Designing an antibody against a DUF3592 domain

This site poses a problem of mixed chemistry: acidic and basic side chains lie among exposed nonpolar groups, so a binder must cover greasy patches without stranding a charge. The target is a DUF3592 domain-containing protein from an Acidobacteriota bacterium. All structures and outcomes here are model predictions, and experiments might show something different.

Target: MQKSFFRRLVDKILRRNSEDEYRKWLLRYGRVVEGRVIDADDESLNTTTIYYCYHISNVRYESSQLLTPEQGLHRAKYFPGAAVSVRFDPRYPGRAVVE

Starting antibody Fv: VH: QVQLQQSDAELVKPGASVKISCKASGYTFIDYAMHWAKQKPEQGLEWIGYITPFRGRTKYNEKFKGKATLTADKSSSTAYMQLNSLTSEDSAVYFCKRTPPPHWGQGTTLTVSS VL: DIQMTQSPASLSVSVGETVTITCRASENANDDVAWYQQKQGKSPQLLVYAASNLADGVPSRFSGSGSGTQYSLKINSLQSEDFGSYYCQHSSLNSLTFGGGTRLEIK

Here is the predicted structure of the unmutated complex.
């Protein structure tokens, strides 16, 4: 076994906590721009991934996000063509979340 | 300026297949779904389905599953609809449409005649 | 899918009259209703979106209203260029159905 079960579990927890904290930071301090949903994987409510784009100074950015459980309750907001509010990191504009 | 330019009218025999094109310009093609609709003479509009060119994902009206196949070519910004096993009931004007906001192609008339 | 029942199917009226076209949804449409005008041989043109919002460039004599399952398009003081066909559409991202249309003709 290349990695023990416990080591893989610890790595996963650390990565998830970091991602959750960065999302919180972006929602609080990130700059806001309007984006657009360009596709969605709607095979399951708890596995819905959206693909979206946004523009900053005429540069197109494209990203994806697994919908949070709360966002999944309002899936109609996130279908292809929908306008979305995007919070991005002005230091790294390709790093963003959808509100 | 968003423009959707559809291919020319088609006259085909029953049993054949046809592929109607819709070339998009004036916007980023992969950022929007492309929809298709059918209109028979002196009848209403029917939705056929859509494709999201970003990943080629499709959704069809049940009435058109097996009849219509939607594809998109990202490199040419062109959406396609293939209609199979043509009969006189398929004679109609077919429109492509980008939304939102809606922008319509000019329509492609298909005539199925023996 | 939400079904849209549009009425009347046709209407014969004179210039200057006021007309109302209705569309009933089979279930709550959540104001995701659009109205189109289509002239003979042309593609449909958007008049109203989201039940009541007038599209850019559409004259103010057109108005949309309604909620839930009942929606209407009203044309005040009808002009000669308003004759043609009108369609409602339920246009949510997962449900795209058209009403049967209304042909508006000169009396």
């Amino acid at each position: 076994m290349q990695k023990s079960f416990f080591r893989r579990l610890v790595d996963k927890i650390l990565r998830r906590n970091s991602e959750d904290e960065y999302r919180k930071w972006l929602l609080r301090y990130g700059r806001v721009v309007e984006g657009r949903v360009i596709d969605a994987d709607d095979e399951s409510l708890n596995t819905t991934t959206i693909y979206y784009c946004y523009h900053i100074s005429n540069v197109r950015y494209e990203s994806s996000q697994l919908l949070t459980p709360e966002q999944g309750l309002h899936r109609a907001k996130y279908f292809p063509g929908a306008a979305v509010s995007v919070r991005f990191d002005p230091r790294y504009p390709g790093r963003a979340v959808v509100e | 300026q968003v423009q959707l330019q559809q291919s020319d009218a088609e006259l085909v025999k029953p049993g054949a297949s046809v592929k109607i094109s819709c070339k998009a310009s004036g916007y980023t093609f992969i950022d929007y779904a492309m929809h298709w609709a059918k209109q028979k003479p002196e009848q209403g509009l029917e939705w056929i389905g859509y494709i999201t060119p970003f990943r080629g994902r499709t959704k069809y009206n049940e009435k058109f599953k097996g009849k219509a196949t939607l594809t998109a070519d990202k490199s040419s910004s062109t959406a396609y609809m293939q209609l199979n096993s043509l009969t006189s009931e398929d004679s109609a004007v077919y429109f492509c449409k980008r939304t939102p906001p809606p922008h319509w192609g000019q329509g492609t008339t298909l005539t199925v005649s023996s | 899918d939400i079904q849209m029942t549009q009425s009347p199917a046709s209407l014969s009226v004179s210039v200057g009259e006021t007309v109302t076209i209705t569309c009933r949804a089979s279930e709550n449409a959540n104001d995701d209703v659009a109205w189109y005008q289509q002239k003979q041989g042309k593609s449909p043109q958007l008049l109203v979106y989201a039940a009541s919002n007038l599209a850019d460039g559409v004259p103010s004599r057109f108005s949309g209203s309604g909620s839930g399952t009942q929606y209407s398009l009203k044309i005040n003081s009808l002009q000669s260029e308003d004759f043609g066909s009108y369609y409602c559409q339920h246009s949510s991202l997962n449900s795209l159905t058209f009403g049967g249309g209304t042909r508006l003709e000169i009396k």

Numbering is sequential along each chain and follows no antibody scheme.

Round 1. What does heavy-chain I30→D + D31→P do? Result: predicted binding is greatly reduced. In the starting design, heavy-chain D31 forms a salt bridge with target R60 and rests against target I38 and C53, while heavy-chain I30 only grazes the surface. The variant has no reliable placement. Proline removes the bridging charge and constrains the backbone, but neither change can be singled out.

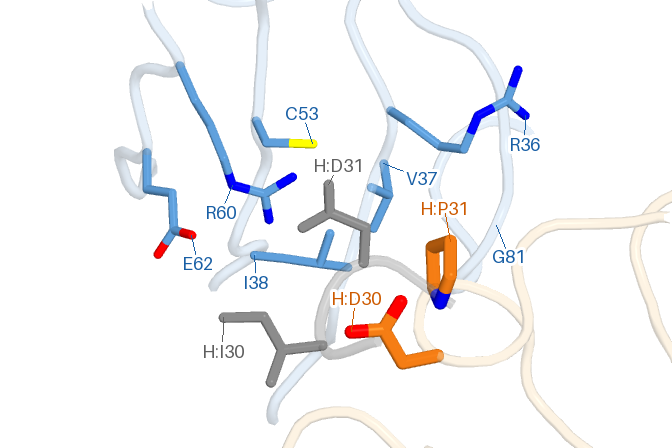
Heavy-chain I30→D + D31→P near target I38, C53 and R60, with old side chains gray, new ones orange and target residues blue. Here and below, any dashes link polar atoms that lie close in one sampled model; a bond that most other predictions lack is treated as absent in the text.

Round 2. How does light-chain L93→F fare? Result: predicted binding is essentially unchanged. Leucine in this CDR-L3 position already covers target F79 and P80, and the larger ring adds target A76 for no evident gain. The starting design remains the running best.

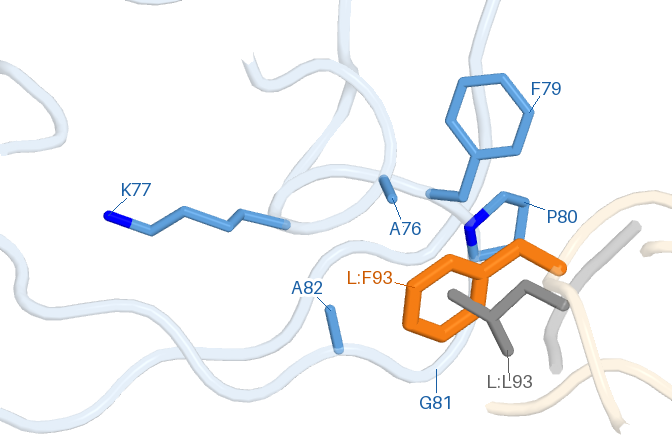
Light-chain L93→F beside target A76, F79 and P80.

Round 3. What follows from heavy-chain R55→H + light-chain D32→Y? Result: predicted binding is improved, and both changes are kept. Histidine in CDR-H2 still lies against target D39 and Y51, but its hydrogen bond moves from Y51 to D39. In CDR-L1, tyrosine reaches target K77 and F79, where aspartate had no lasting contact. Salt bridges also appear from heavy-chain R57 to target D41 and from heavy-chain K59 to target D42. Either change, or both, could be responsible.

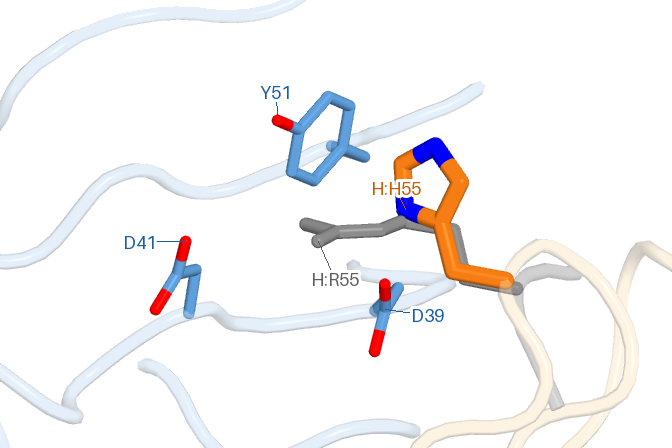
Heavy-chain R55→H beside target D39, D41 and Y51.

Round 4. What about heavy-chain D31→N + H55→R? Result: a large reduction in predicted binding. The pair removes the charge facing target R60 and the histidine bonded to target D39, and the model cannot settle on a complex. Arginine was workable at heavy-chain 55 in the starting design, so suspicion leans toward the asparagine.

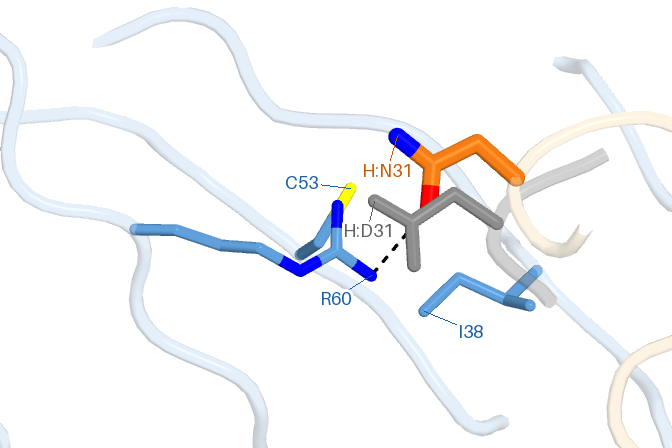
Heavy-chain D31→N near target I38, C53 and R60.

Round 5. What is the effect of heavy-chain R57→K? Result: predicted binding is sharply reduced, with no dependable pose. The arginine forms salt bridges with target D39 and D41 and a hydrogen bond to the backbone of target A40. Lysine keeps the charge, but its single amino group probably cannot serve several partners as the broad guanidinium does.

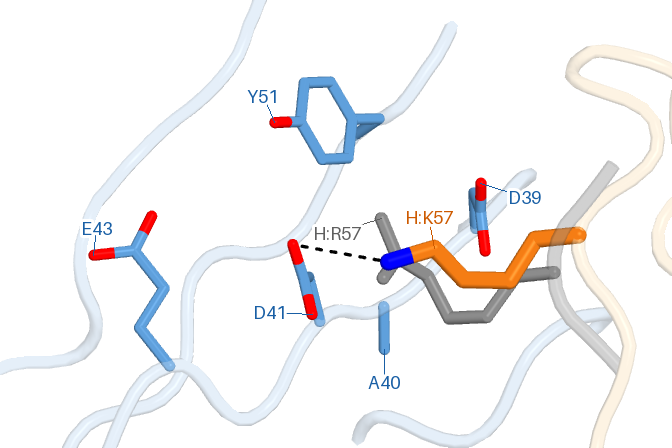
Heavy-chain R57→K facing target D39, A40 and D41.

Round 6. How does heavy-chain F54→I + P100→Q turn out? Result: this pair improves predicted binding and joins the running best. Isoleucine keeps the phenylalanine's contacts with target I38 and D39 but gives up target Y51 and E62. In CDR-H3, proline lay against target R36 and G81, whereas glutamine hydrogen-bonds to R36 through its own backbone. A more compact side chain or a freer loop may help, though their shares are unknown.

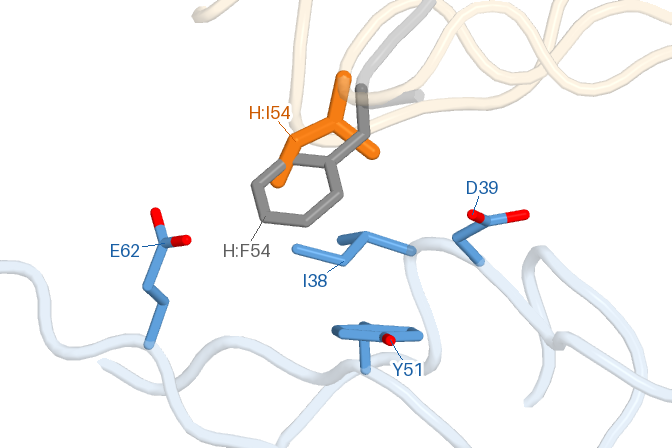
Heavy-chain F54→I near target I38, D39, Y51 and E62.

Round 7. What does heavy-chain D31→N do alone? Result: predicted binding is heavily reduced, and the variant's placement is uncertain. Asparagine is nearly the same size as aspartate but cannot form the salt bridge with target R60. This points to the negative charge as what matters in this CDR-H1 position, and could also explain rounds 1 and 4.

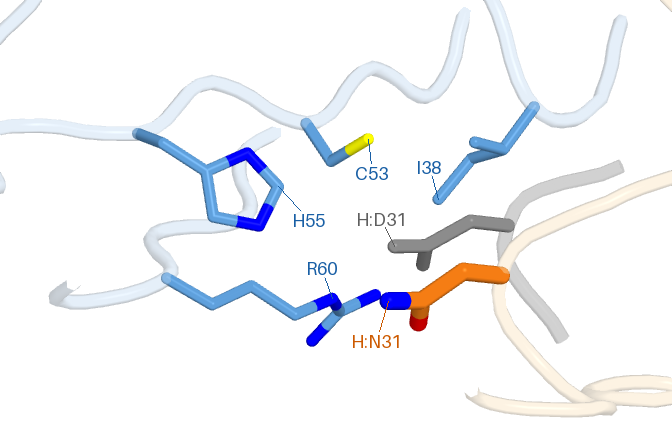
Heavy-chain D31→N laid onto the earlier design's pose, near target I38, C53 and R60.

Round 8. What comes of heavy-chain R57→Y + P101→R? Result: predicted binding is much reduced, and no trustworthy complex emerges. Tyrosine cannot replace the salt bridges to target D39 and D41. Heavy-chain P101 only brushed target R36, and an arginine there could bring like charges together. Either may contribute, though round 5 suggests that losing heavy-chain R57 is enough.

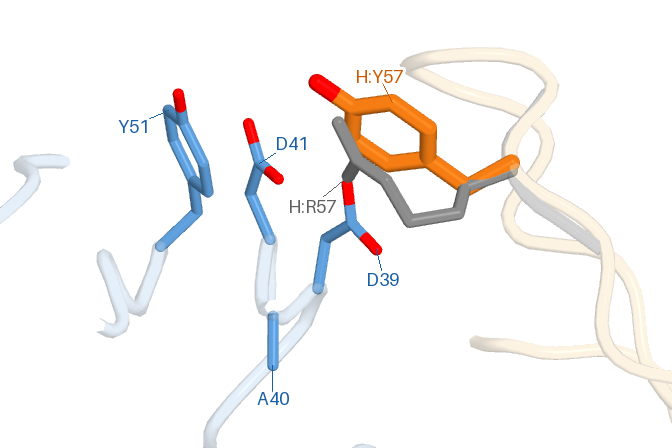
Heavy-chain R57→Y laid onto the earlier design's pose, near target D39, A40 and D41.

Round 9. How does light-chain L93→F behave in the present running best? Result: predicted binding stays about level, so leucine remains. It now touches only target D42, while phenylalanine also reaches target A40, T48, R75, F79 and P80. Hydrogen bonds form elsewhere, but heavy-chain T52 loses its bond to target D39 and heavy-chain I54 leaves target I38. The gains and losses may cancel.

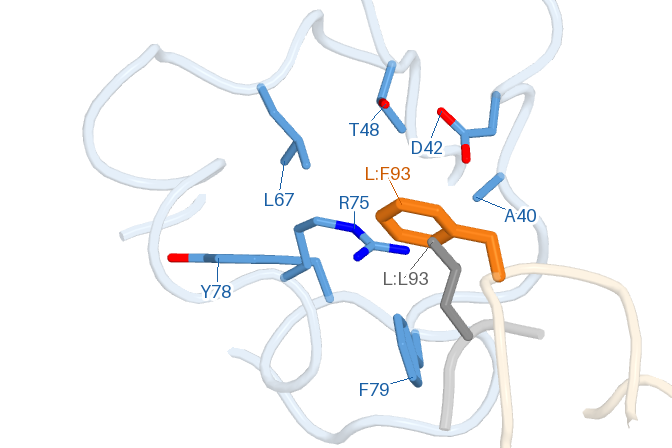
Light-chain L93→F among target A40, D42, T48, R75 and F79.

Round 10. What happens with heavy-chain I30→T + light-chain L93→F? Result: predicted binding is reduced. The phenylalanine makes the same contacts as in round 9, with the same heavy-chain losses. Threonine forms a backbone hydrogen bond to target R60, which isoleucine only skimmed. Since the phenylalanine alone was neutral, the threonine is the likelier cause, although its contacts do not show why.

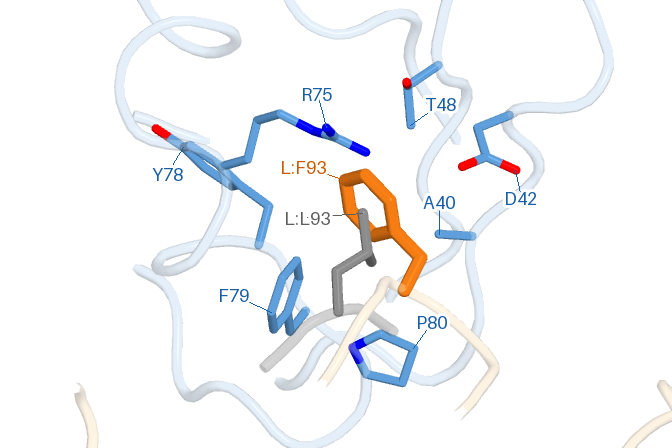
Light-chain L93→F near target A40, D42, R75, F79 and P80.

Round 11. Where does heavy-chain Y32→W + H55→N lead? Result: to greatly reduced predicted binding, without a credible pose. The tyrosine lay along target R36 and hydrogen-bonded to it, while the histidine bonded to target D39 and touched target Y51. Tryptophan is bulkier and lacks the hydroxyl, and asparagine has no ring to pack with. Their effects cannot be separated.

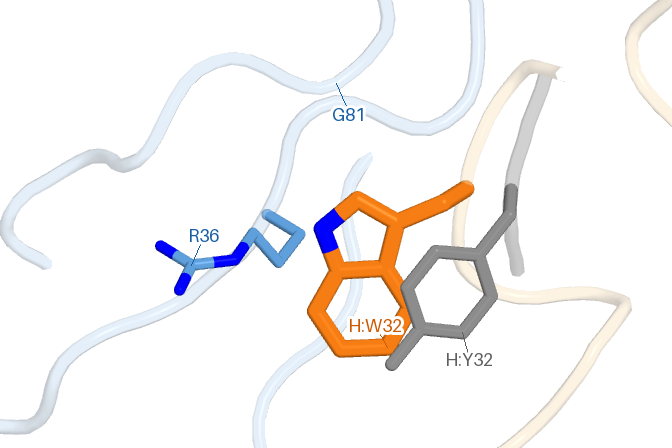
Heavy-chain Y32→W beside target R36 and G81.

Round 12. What does heavy-chain A33→S bring? Result: a steep reduction in predicted binding. Alanine lightly touched target P80, whereas serine hydrogen-bonds to the backbone of target I38. Other contacts appear too, but heavy-chain H55 loses its bond to target D39, heavy-chain I54 leaves target I38, and heavy-chain T52 leaves target P80. The hydroxyl seems to be accommodated at the expense of CDR-H2.

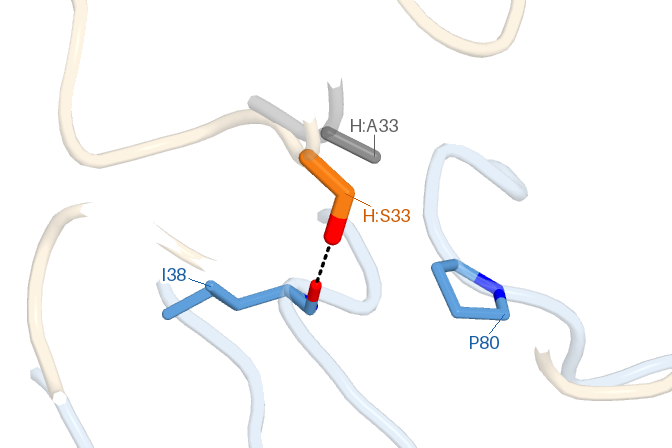
Heavy-chain A33→S near target I38 and P80.

Round 13. How does heavy-chain Y50→S + light-chain Y32→H fare? Result: predicted binding is strongly reduced, and the model finds no convincing arrangement. The heavy-chain tyrosine rested on target P80, and the light-chain one on target K77 and F79. Both replacements offer less nonpolar surface, which may matter, but neither is tested alone.

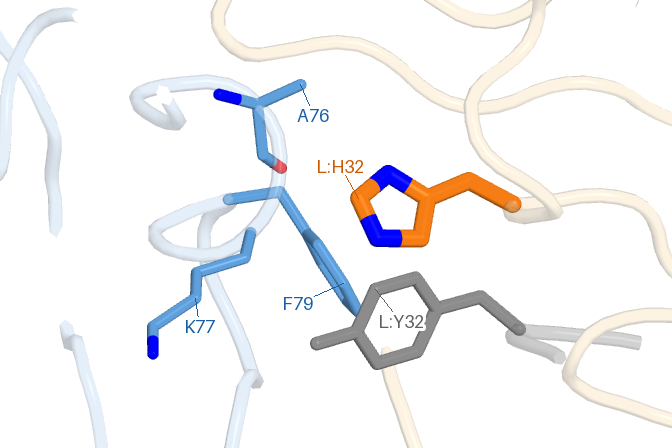
Light-chain Y32→H beside target A76, K77 and F79.

Round 14. What is the effect of heavy-chain Y50→I? Result: predicted binding is improved, and the change is carried forward. Tyrosine touched target P80, while isoleucine has no persistent target contact. However, light-chain N94 gains a hydrogen bond to the backbone of target A40. The benefit may be indirect, with a smaller but still nonpolar side chain letting CDR-L3 settle.

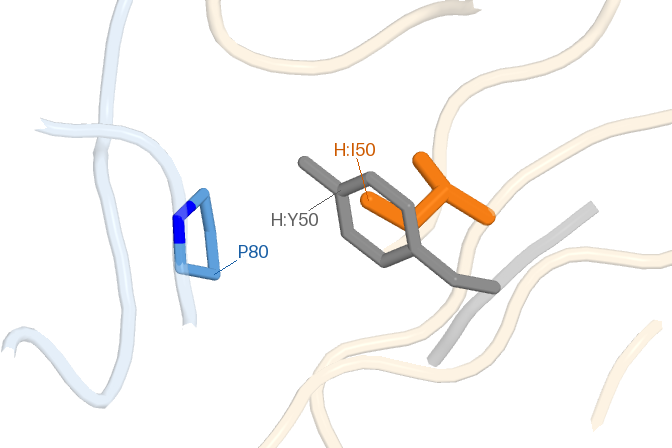
Heavy-chain Y50→I near target P80.

Round 15. What does light-chain L93→F do alongside heavy-chain I50? Result: predicted binding is greatly reduced. Leucine sits against target A40, D42 and R75. Phenylalanine leaves D42 and spreads to target T48, L67, Y78, F79 and P80. Despite some new heavy-chain contacts, heavy-chain A33 and T52 lose target P80, and heavy-chain D31 loses target I38. The ring's effect evidently depends on its surroundings, and here it may displace the heavy chain.

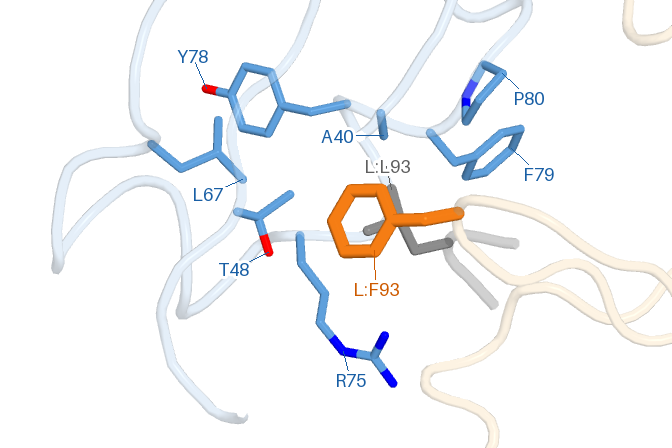
Light-chain L93→F among target A40, L67, R75, Y78, F79 and P80.

The best design overall comes from round 14 and carries heavy-chain Y50→I + F54→I + R55→H + P100→Q + light-chain D32→Y. Its interface is modelled with confidence, and its predicted binding is greatly improved over the start.

Final antibody Fv: VH: QVQLQQSDAELVKPGASVKISCKASGYTFIDYAMHWAKQKPEQGLEWIGIITPIHGRTKYNEKFKGKATLTADKSSSTAYMQLNSLTSEDSAVYFCKRTQPPHWGQGTTLTVSS VL: DIQMTQSPASLSVSVGETVTITCRASENANDYVAWYQQKQGKSPQLLVYAASNLADGVPSRFSGSGSGTQYSLKINSLQSEDFGSYYCQHSSLNSLTFGGGTRLEIK

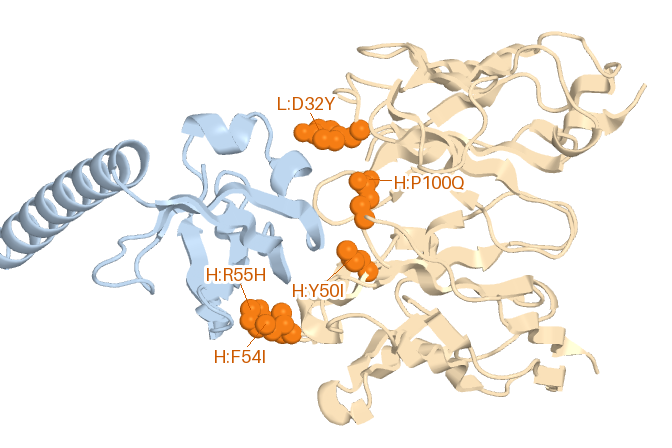
The whole final complex, with the target pale blue, the binder pale orange and side chains that differ from the start as orange spheres.

What does this target want? The predictions most clearly favor two charged anchors: aspartate at heavy-chain 31 for target R60, and arginine at heavy-chain 57 for target D39 and D41. Even their close relatives, asparagine and lysine, fare badly. The final model adds hydrogen bonds from heavy-chain T52 and H55 to target D39, from heavy-chain Y32 to target R36 and from light-chain N94 to target A40 and D42, plus a salt bridge from heavy-chain K59 to target D42.

Around these, the predictions favor modest nonpolar side chains: alanine at heavy-chain 33, isoleucine at heavy-chain 50 and leucine at light-chain 93. Heavy-chain I54 on target I38, heavy-chain Q100 on target F79 and light-chain Y32 on target A76 and K77 also belong to the favored design, though each arrived in a pair. Avoid altering the anchors, putting serine at heavy-chain 33, or enlarging light-chain 93 to phenylalanine, which touches more of the target without ever improving predicted binding.